The target is a phasin domain-containing protein from Ectothiorhodospiraceae: MYNDIFVSAQEQFDKLAAPARKFNNVTLDHMAKLVDYQISMFRSYSEVAIEQMRAMQTVSDSQSLQAYVSAQSEAAKSLSEKVAKDTTELVELQRGYAEEVQKLGEESVATVSNLDAAKKSAARKSA

The starting design is a 65-residue minibinder with two helices: SDPEETARLLRAAVADHNLPVMAIIMARAMAGPDDEDELRRLDEAEEEATREFFERIERILEDAQ

Predicted structure:
């Protein structure tokens, strides 16, 4: 009797532990991807900022200001395209994670439903 | 009339303008192509920032005569 209860509890714990480990791994993998992507974005945007600061040093009069403004119109267009692309990729990354978490949630609900059904069947037999 | 002071003031004006320009670029990307009200608001903000910038430039260059 105690041995049967212990074995059943151990099996139920193991069934719940596997989804928990997978959730943890999925989340850690997502965090690593997010960190890598944010570092790449920080580097890219910092390089643009540094280039802007260097270009500003060429400004000393009306003529050099006009040259700077002209060059910076092209740079602003390029940066706008990059920000839009980076934003889209971040949204896709978050969507992929949400989909994996939803799938794990569905698997966890199925596991709990199976355990509940097994408990009700076992309770009827012992009564 | 001091060329070094004029250059310093022009660089300051450029630096002060770069921040709102960056903010507008970020906001356009986040709005997406279908948010017509936000895109129009950002166009108006860009026009105002540009007007203020060139007014500041004009004052600096006039004072440098």
């Amino acid at each position: 009797m105690y041995n049967d209860i212990f074995v059943s509890a151990q099996e139920q714990f193991d069934k719940l532990a596997a989804p928990a480990r997978k959730f943890n791994n999925v989340t850690l993998d997502h965090m690593a991807k997010l960190v890598d992507y944010q570092i790449s974005m920080f580097r890219s945007y910092s390089e643009v900022a540094i280039e802007q600061m260097r270009a500003m040093q060429t400004v000393s009069d009306s003529q050099s200001l006009q040259a700077y403004v002209s060059a910076q119109s092209e740079a602003a267009k390029s940066l706008s395209e990059k920000v839009a692309k980076d934003t889209t990729e971040l949204v896709e990354l978050q969507r992929g994670y949400a989909e994996e978490v939803q799938k794990l949630g569905e698997e966890s609900v199925a596991t709990v439903s199976n355990l509940d059904a097994a408990k009700k069947s076992a309770a009827r037999k012992s009564a | 009339s001091d060329p070094e002071e004029t250059a310093r003031l022009l660089r300051a004006a450029v630096a002060d303008h770069n921040l709102p320009v960056m903010a507008i670029i970020m906001a356009r990307a986040m709005a997406g192509p279908d948010d017509e009200d936000e895109l129009r608001r950002l166009d108006e903000a860009e026009e105002e920032a540009t007007r203020e910038f060139f007014e500041r430039i004009e004052r600096i260059l006039e004072d440098a005569q």

The site runs along the target's helices from Tyr45 to Thr87 and includes a loop at Val59, Ser60 and Asp61. The binder's first helix reaches from that loop, past target Met56 and Tyr68, to Leu79 and Val83, while its second helix meets target Leu65. All structures and effects on binding here are a model's predictions, presumably sensible guesses, and none has been measured.

## Trial 1: Position 18

Binder Asn18 only grazes target Met56 and Tyr68. What does mutating Asn18 to Val do?

Predicted binding is about unchanged, so the starting design stays. The variant has no reliable placement on the target, leaving no contacts to interpret.

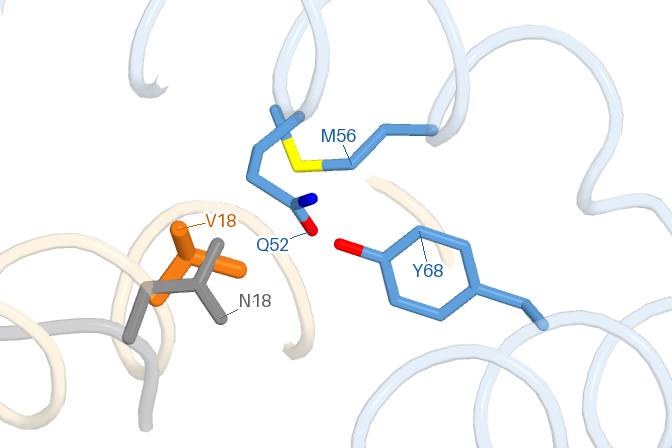
Asn18 to Val near target Gln52, Met56 and Tyr68, with the old side chain gray, the new one orange and target residues blue. The close-ups each come from a single predicted structure, whose polar contacts are dashed; the text counts only contacts that most of the models share.

## Trial 2: Positions 22 and 61

Binder Met22 rests against target Leu79, and binder Leu61 brushes target Ser62. How do Met22 to Glu and Leu61 to Lys fare together?

The predicted effect is negative, and the binding arrangement is uncertain. A charge beside hydrophobic Leu79 may be costly, though either mutation could be responsible.

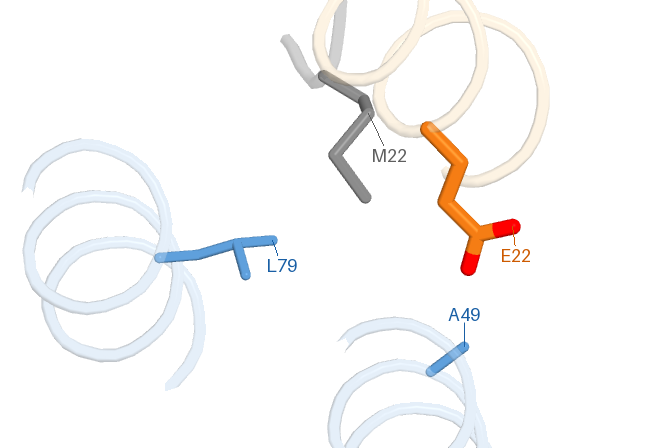
Met22 to Glu, with target Ala49 and Leu79.

## Trial 3: Position 26

Binder Met26 lies against target Val83. What follows from changing Met26 to Phe?

This is predicted to improve binding, and the variant becomes the best design so far. Phe26 keeps the contact with Val83 and adds target Tyr45. Its broad, rigid ring probably bridges them better than flexible methionine does.

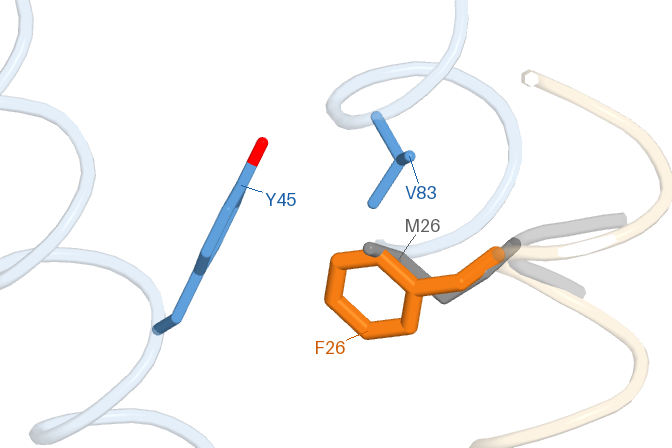
Met26 to Phe, with target Tyr45 and Val83.

## Trial 4: Positions 14 and 26

Binder Val14 contacts target Tyr68, while binder Phe26 meets target Tyr45 and Val83. What if both grow, Val14 to Tyr and Phe26 to Trp?

The pair is predicted to impair binding severely and is dropped. No dependable complex emerges. Crowding at either position is a plausible cause.

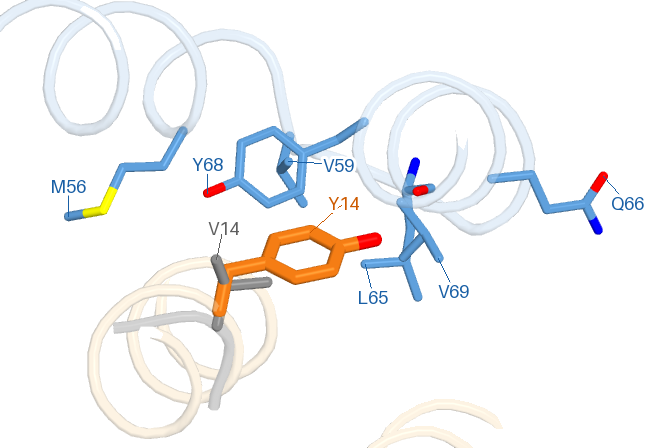
Val14 to Tyr, overlaid on the earlier design's pose, near target Met56, Leu65, Tyr68 and Val69.

## Trial 5: Positions 18 and 50

Binder Asn18 now sits against target Gln52 and hydrogen-bonds to it and to Tyr68; binder Thr50 has no stable target contact. What comes of Asn18 to Trp with Thr50 to Asn?

The predicted effect is positive, and both mutations are carried forward. Trp18 lies against target Gln52, Met56 and Gln72. Binder Phe53 gains target Val69, although binder Arg11 and Ala15 lose Met56. The large indole ring probably buries enough surface to outweigh the lost hydrogen bonds, but a contribution from Asn50 cannot be excluded.

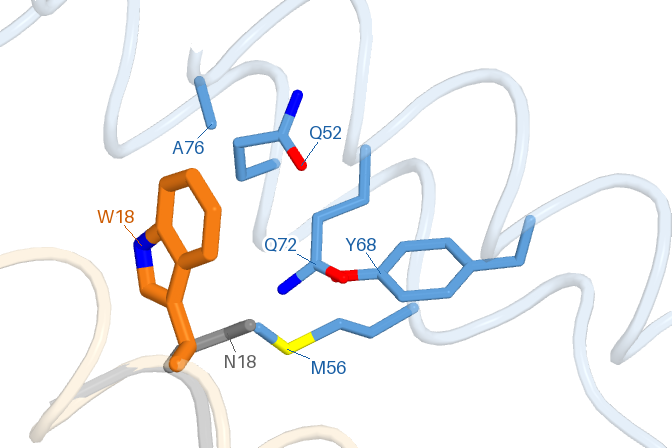
Asn18 to Trp, with target Gln52, Met56, Tyr68, Gln72 and Ala76.

## Trial 6: Positions 7, 16 and 30

Binder Ala7 touches target Ser60, whereas binder Asp16 and Met30 make no lasting contact. How does the design respond to Ala7 to Gly, Asp16 to Glu and Met30 to Leu?

Together they are predicted to impair binding. Gly7 only skims target Val59 and Ser60. Binder Trp18 gains a hydrogen bond to target Tyr68 but loses Met56, which binder Ala15 picks up. Glycine removes a methyl group and tends to loosen helices, which may explain part of the decline.

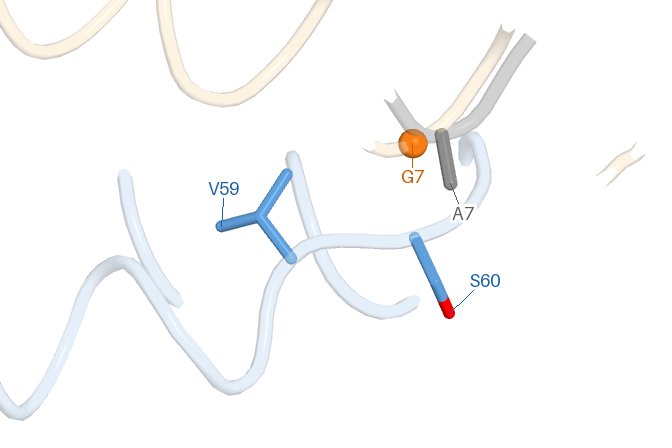
Ala7 to Gly, with target Val59 and Ser60.

## Trial 7: Position 25

Binder Ile25 nestles among target Ala76, Leu79, Ser80 and Val83. Does a swap of isomers, Ile25 to Leu, matter?

It does: the predicted effect is negative. Leu25 retains Leu79 and Val83 but loses Ala76 and Ser80, and binder Phe53 parts from target Val69. Isoleucine branches closer to the backbone, a shape that seems to suit this patch.

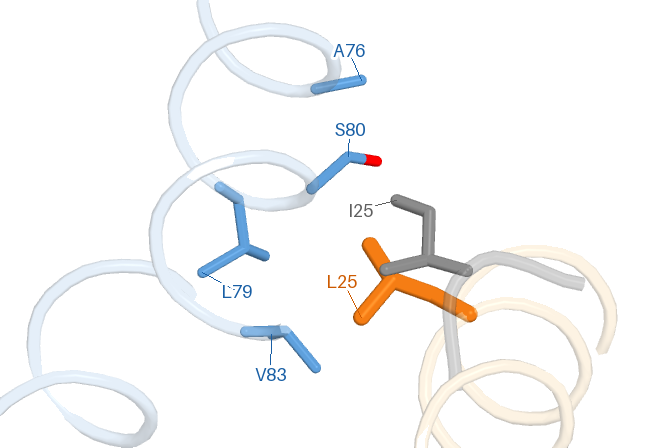
Ile25 to Leu, with target Ala76, Leu79, Ser80 and Val83.

## Trial 8: Position 41

Arg41, in the binder's second helix, has no consistent partner on the target. What does reversing its charge, Arg41 to Glu, bring?

The predicted effect is neutral, and the mutation is not kept. Glu41 also lacks a partner, which probably explains the tolerance. Binder Arg11 regains target Met56 without evident benefit.

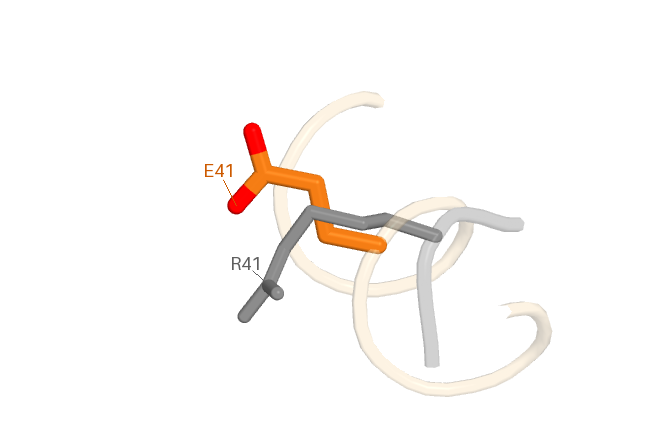
Arg41 to Glu, with no target residue near enough to draw.

## Trial 9: Positions 11 and 54

Binder Arg11 lies along target Gln57 and Val59 and hydrogen-bonds to the Val59 backbone; binder Phe54 grazes target Val69. What happens with Arg11 to His and Phe54 to Tyr?

The predicted effect is strongly negative, and the binder cannot be placed with confidence. Histidine may be too short to reach the loop's backbone, though the new hydroxyl at binder position 54 could also matter.

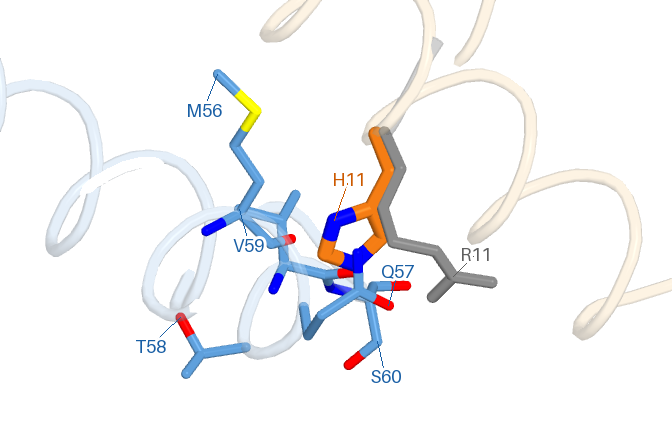
Arg11 to His, overlaid on the earlier design's pose, near target Gln57, Val59 and Ser60.

## Trial 10: Positions 17 and 26

Binder His17 lightly touches target Gln72, and binder Phe26 spans target Tyr45 and Val83. Where do His17 to Glu and Phe26 to Leu lead?

They are predicted to impair binding greatly. Neither new residue holds a target contact, and binder Phe53 loses target Val69. Leucine may lack the reach of phenylalanine or methionine, but its effect cannot be separated from the glutamate's.

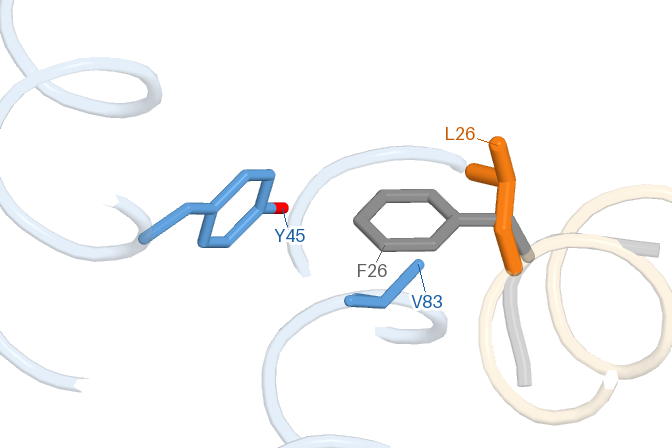
Phe26 to Leu, with target Tyr45 and Val83.

## Trial 11: Positions 18 and 29

Binder Trp18 covers target Gln52, Met56 and Gln72, while binder Ala29 meets target Val83. What if tryptophan changes places, through Trp18 to Gln and Ala29 to Trp?

A large negative effect is predicted, with no trustworthy arrangement of the chains. Glutamine gives up the broad ring, and tryptophan may not fit where alanine sits.

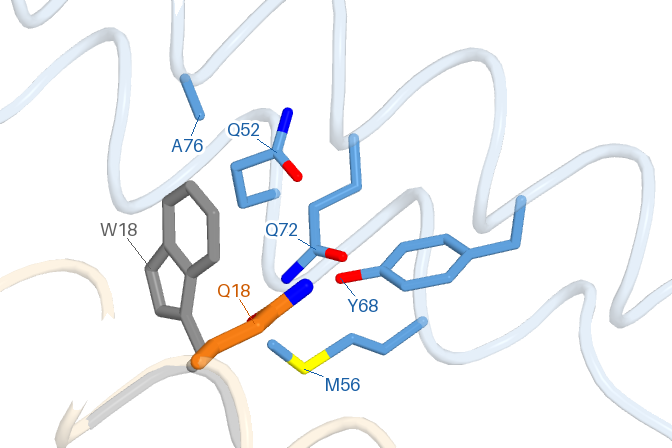
Trp18 to Gln, overlaid on the earlier design's pose, near target Gln52, Met56 and Gln72.

## Trial 12: Positions 7, 10 and 53

Binder Ala7 contacts target Ser60, binder Leu10 target Val59 and Asp61, and binder Phe53 target Val69. What is the result of Ala7 to Glu, Leu10 to Ile and Phe53 to Tyr?

The combination is predicted to impair binding sharply, and the binder's position becomes unclear. The first two mutations may disturb the fit against the loop, while the third adds a polar group near a hydrophobic partner.

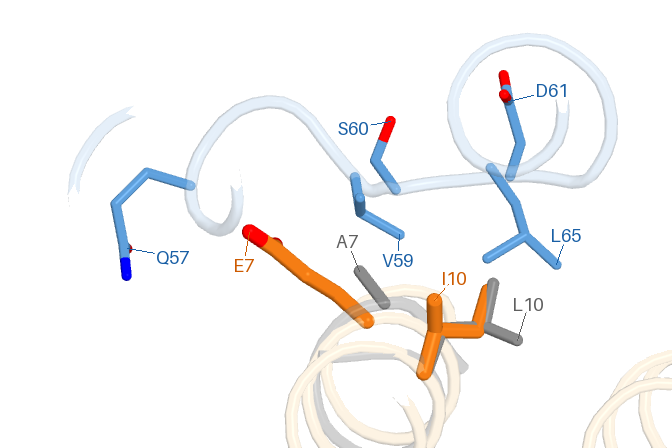
Leu10 to Ile and Ala7 to Glu, overlaid on the earlier design's pose, near target Val59, Ser60 and Asp61.

## Trial 13: Positions 53 and 57

Binder Phe53 and Ile57 rest on target Val69 and Leu65, respectively. How do Phe53 to Met and Ile57 to Met compare with the best design so far?

Their predicted effect is strongly negative, and the modelled complex is unreliable. Methionine is also hydrophobic, so shape or rigidity probably matters at one or both positions.

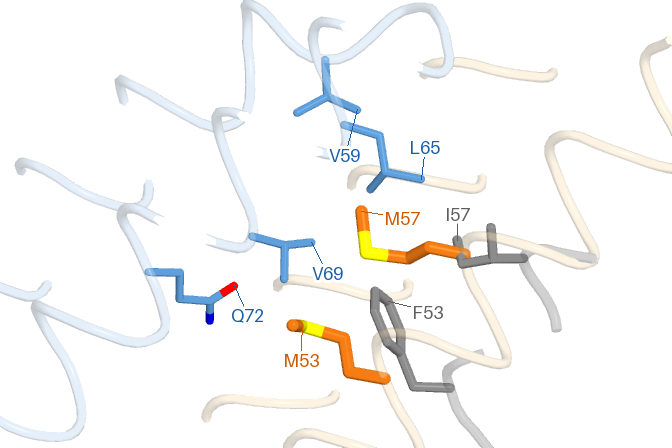
Ile57 to Met and Phe53 to Met, with target Val59, Leu65, Val69 and Gln72.

## Trial 14: Positions 21 and 25

Binder Val21 skims target Gln72 and Ala76, and binder Ile25 contacts target Ala76, Leu79, Ser80 and Val83. What do the polar replacements Val21 to Thr and Ile25 to Asn do?

They are predicted to impair binding. Thr21 has no persistent contact, and Asn25 merely brushes Ala76. Binder Phe53 loses target Val69, while binder Trp18 gains a hydrogen bond to target Gln52. That bond apparently cannot repay the lost hydrophobic packing.

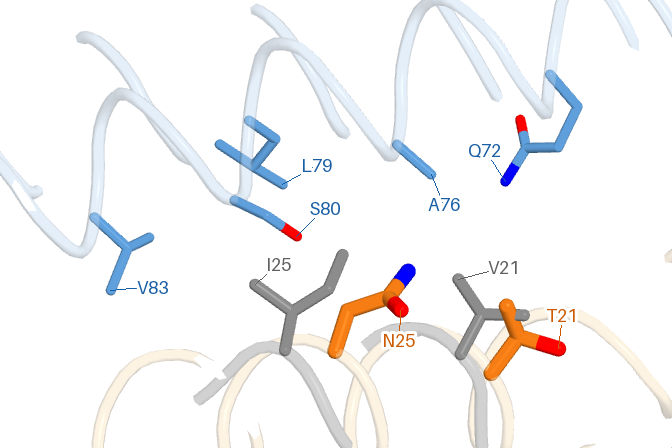
Ile25 to Asn and Val21 to Thr, with target Gln72, Ala76, Leu79, Ser80 and Val83.

## Trial 15: Positions 25 and 54

Binder Ile25 occupies that same patch from target Ala76 to Val83, and binder Phe54 just reaches target Val69. What about Ile25 to Val with Phe54 to Met?

The predicted effect is negative. Val25 makes only glancing contact with target Ser80 and Val83, and Met54 has no steady partner. Valine branches like isoleucine but is a carbon shorter, so it may underfill the patch; Met54 may share the blame.

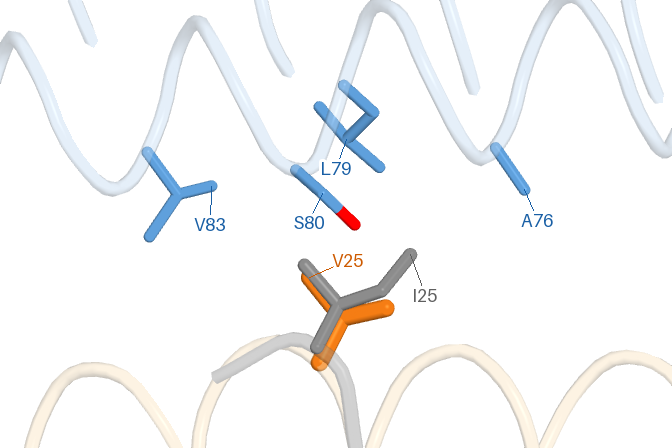
Ile25 to Val, with target Ala76, Leu79, Ser80 and Val83.

## Trial 16: Position 17

Binder His17 makes marginal contact with target Gln72. Does His17 to Asn change anything?

The mutation is predicted to impair binding, so histidine stays. Asn17 touches Gln72 just as lightly, and the contacts do not explain the difference.

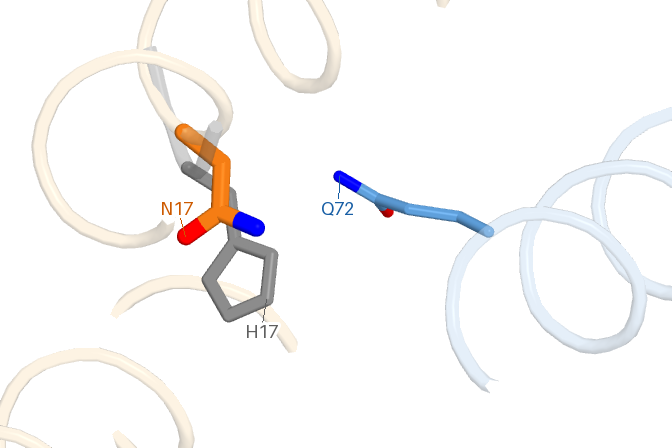
His17 to Asn, with target Gln72.

## Trial 17: Positions 2, 20 and 22

Binder Asp2, in a loop, and Pro20, in the first helix, have no regular target contact; binder Met22 leans on target Leu79. What follows from Asp2 to Ser, Pro20 to Ala and Met22 to Val?

The set is predicted to improve binding and gives the new best design so far. Val22 only grazes Leu79, but binder Trp18 gains target Ala75 and Ala76, and binder Ala15 regains target Met56. Removing a helix-distorting proline, or shortening residue 22, may let the helix settle closer, though no mutation is tested alone.

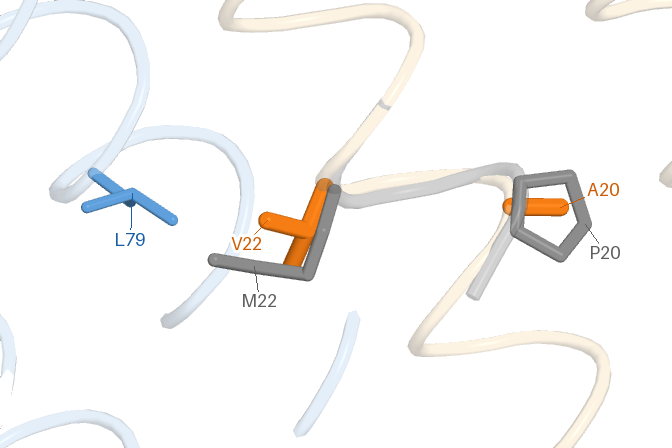
Met22 to Val and Pro20 to Ala, with target Leu79.

## Trial 18: Positions 15 and 57

Binder Ala15 sits against target Met56, and binder Ile57 against target Leu65. How do Ala15 to Lys and Ile57 to Trp turn out?

The predicted effect is negative by a wide margin, with no convincing placement for the binder. Both mutations add bulk where the chains already meet, so either might push them apart.

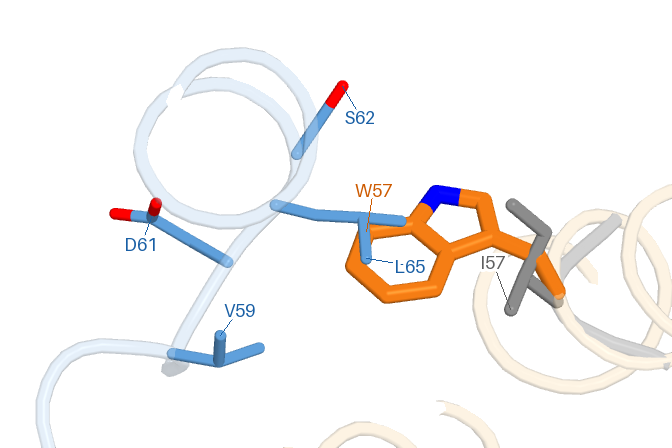
Ile57 to Trp, overlaid on the earlier design's pose, near target Val59, Asp61, Ser62 and Leu65.

## Trial 19: Positions 14, 29 and 54

Binder Val14 presses on target Met56 and Tyr68. Binder Ala29 brushes target Val83 and Thr87, as binder Phe54 does target Val69. What do Val14 to Lys, Ala29 to Ser and Phe54 to Asp produce?

They are predicted to impair binding heavily, and none is kept. The complex is too uncertain to read, but burying charges against largely nonpolar surface is a likely cost.

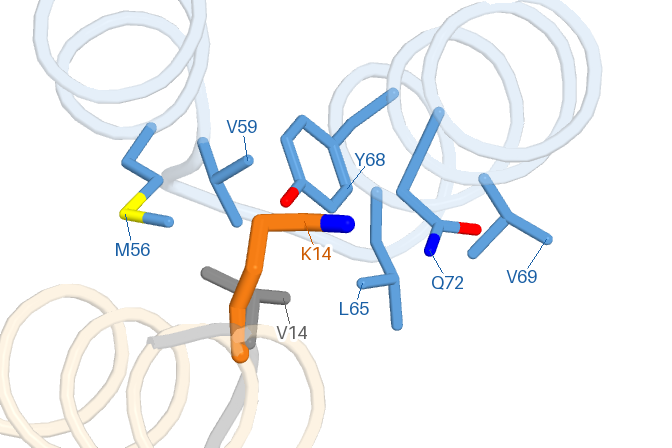
Val14 to Lys, overlaid on the earlier design's pose, near target Met56, Val59, Leu65 and Tyr68.

## What the predictions favor

The best design overall comes from trial 17: SSPEETARLLRAAVADHWLAVVAIIFARAMAGPDDEDELRRLDEAEEEANREFFERIERILEDAQ

It carries Asp2 to Ser, Asn18 to Trp, Pro20 to Ala, Met22 to Val, Met26 to Phe and Thr50 to Asn. Its predicted binding is far better than the starting design's, and its interface is modelled with confidence.

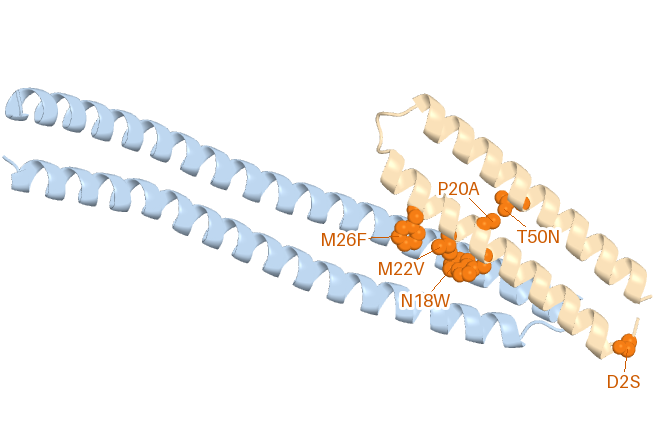
The whole final complex, with the target pale blue, the binder pale orange and side chains that differ from the start as orange spheres.

The predictions favor a closely fitted, mostly hydrophobic face on the binder's first helix. At its center, a large aromatic, Trp18, spreads over target Gln52, Met56, Gln72, Ala75, Ala76 and Leu79. Binder position 25 prefers isoleucine, even over leucine, against target Ala76, Leu79, Ser80 and Val83. Binder position 26 prefers phenylalanine, which reaches target Tyr45 as well as Val83. Binder His17 is also worth keeping, despite its faint contact.

At the target's loop, the favored binder has a small Ala7, an aliphatic Leu10 and a long Arg11 that hydrogen-bonds to the backbone of target Val59. The binder's compact Val14 and Ala15 fit against target Met56. From its second helix, hydrophobic Phe53, Ile57 and Leu61 meet target Val69, Leu65 and Ser62, respectively.

The predictions argue against charges or polar groups on the hydrophobic contacts, extra bulk at binder positions 14, 15, 29 and 57, methionines replacing Phe53 and Ile57 together, and possibly glycine or proline within the first helix. These cautions rest on combined mutations, so they are less certain than the preferences at binder positions 17, 25 and 26, each supported by a mutation tested alone.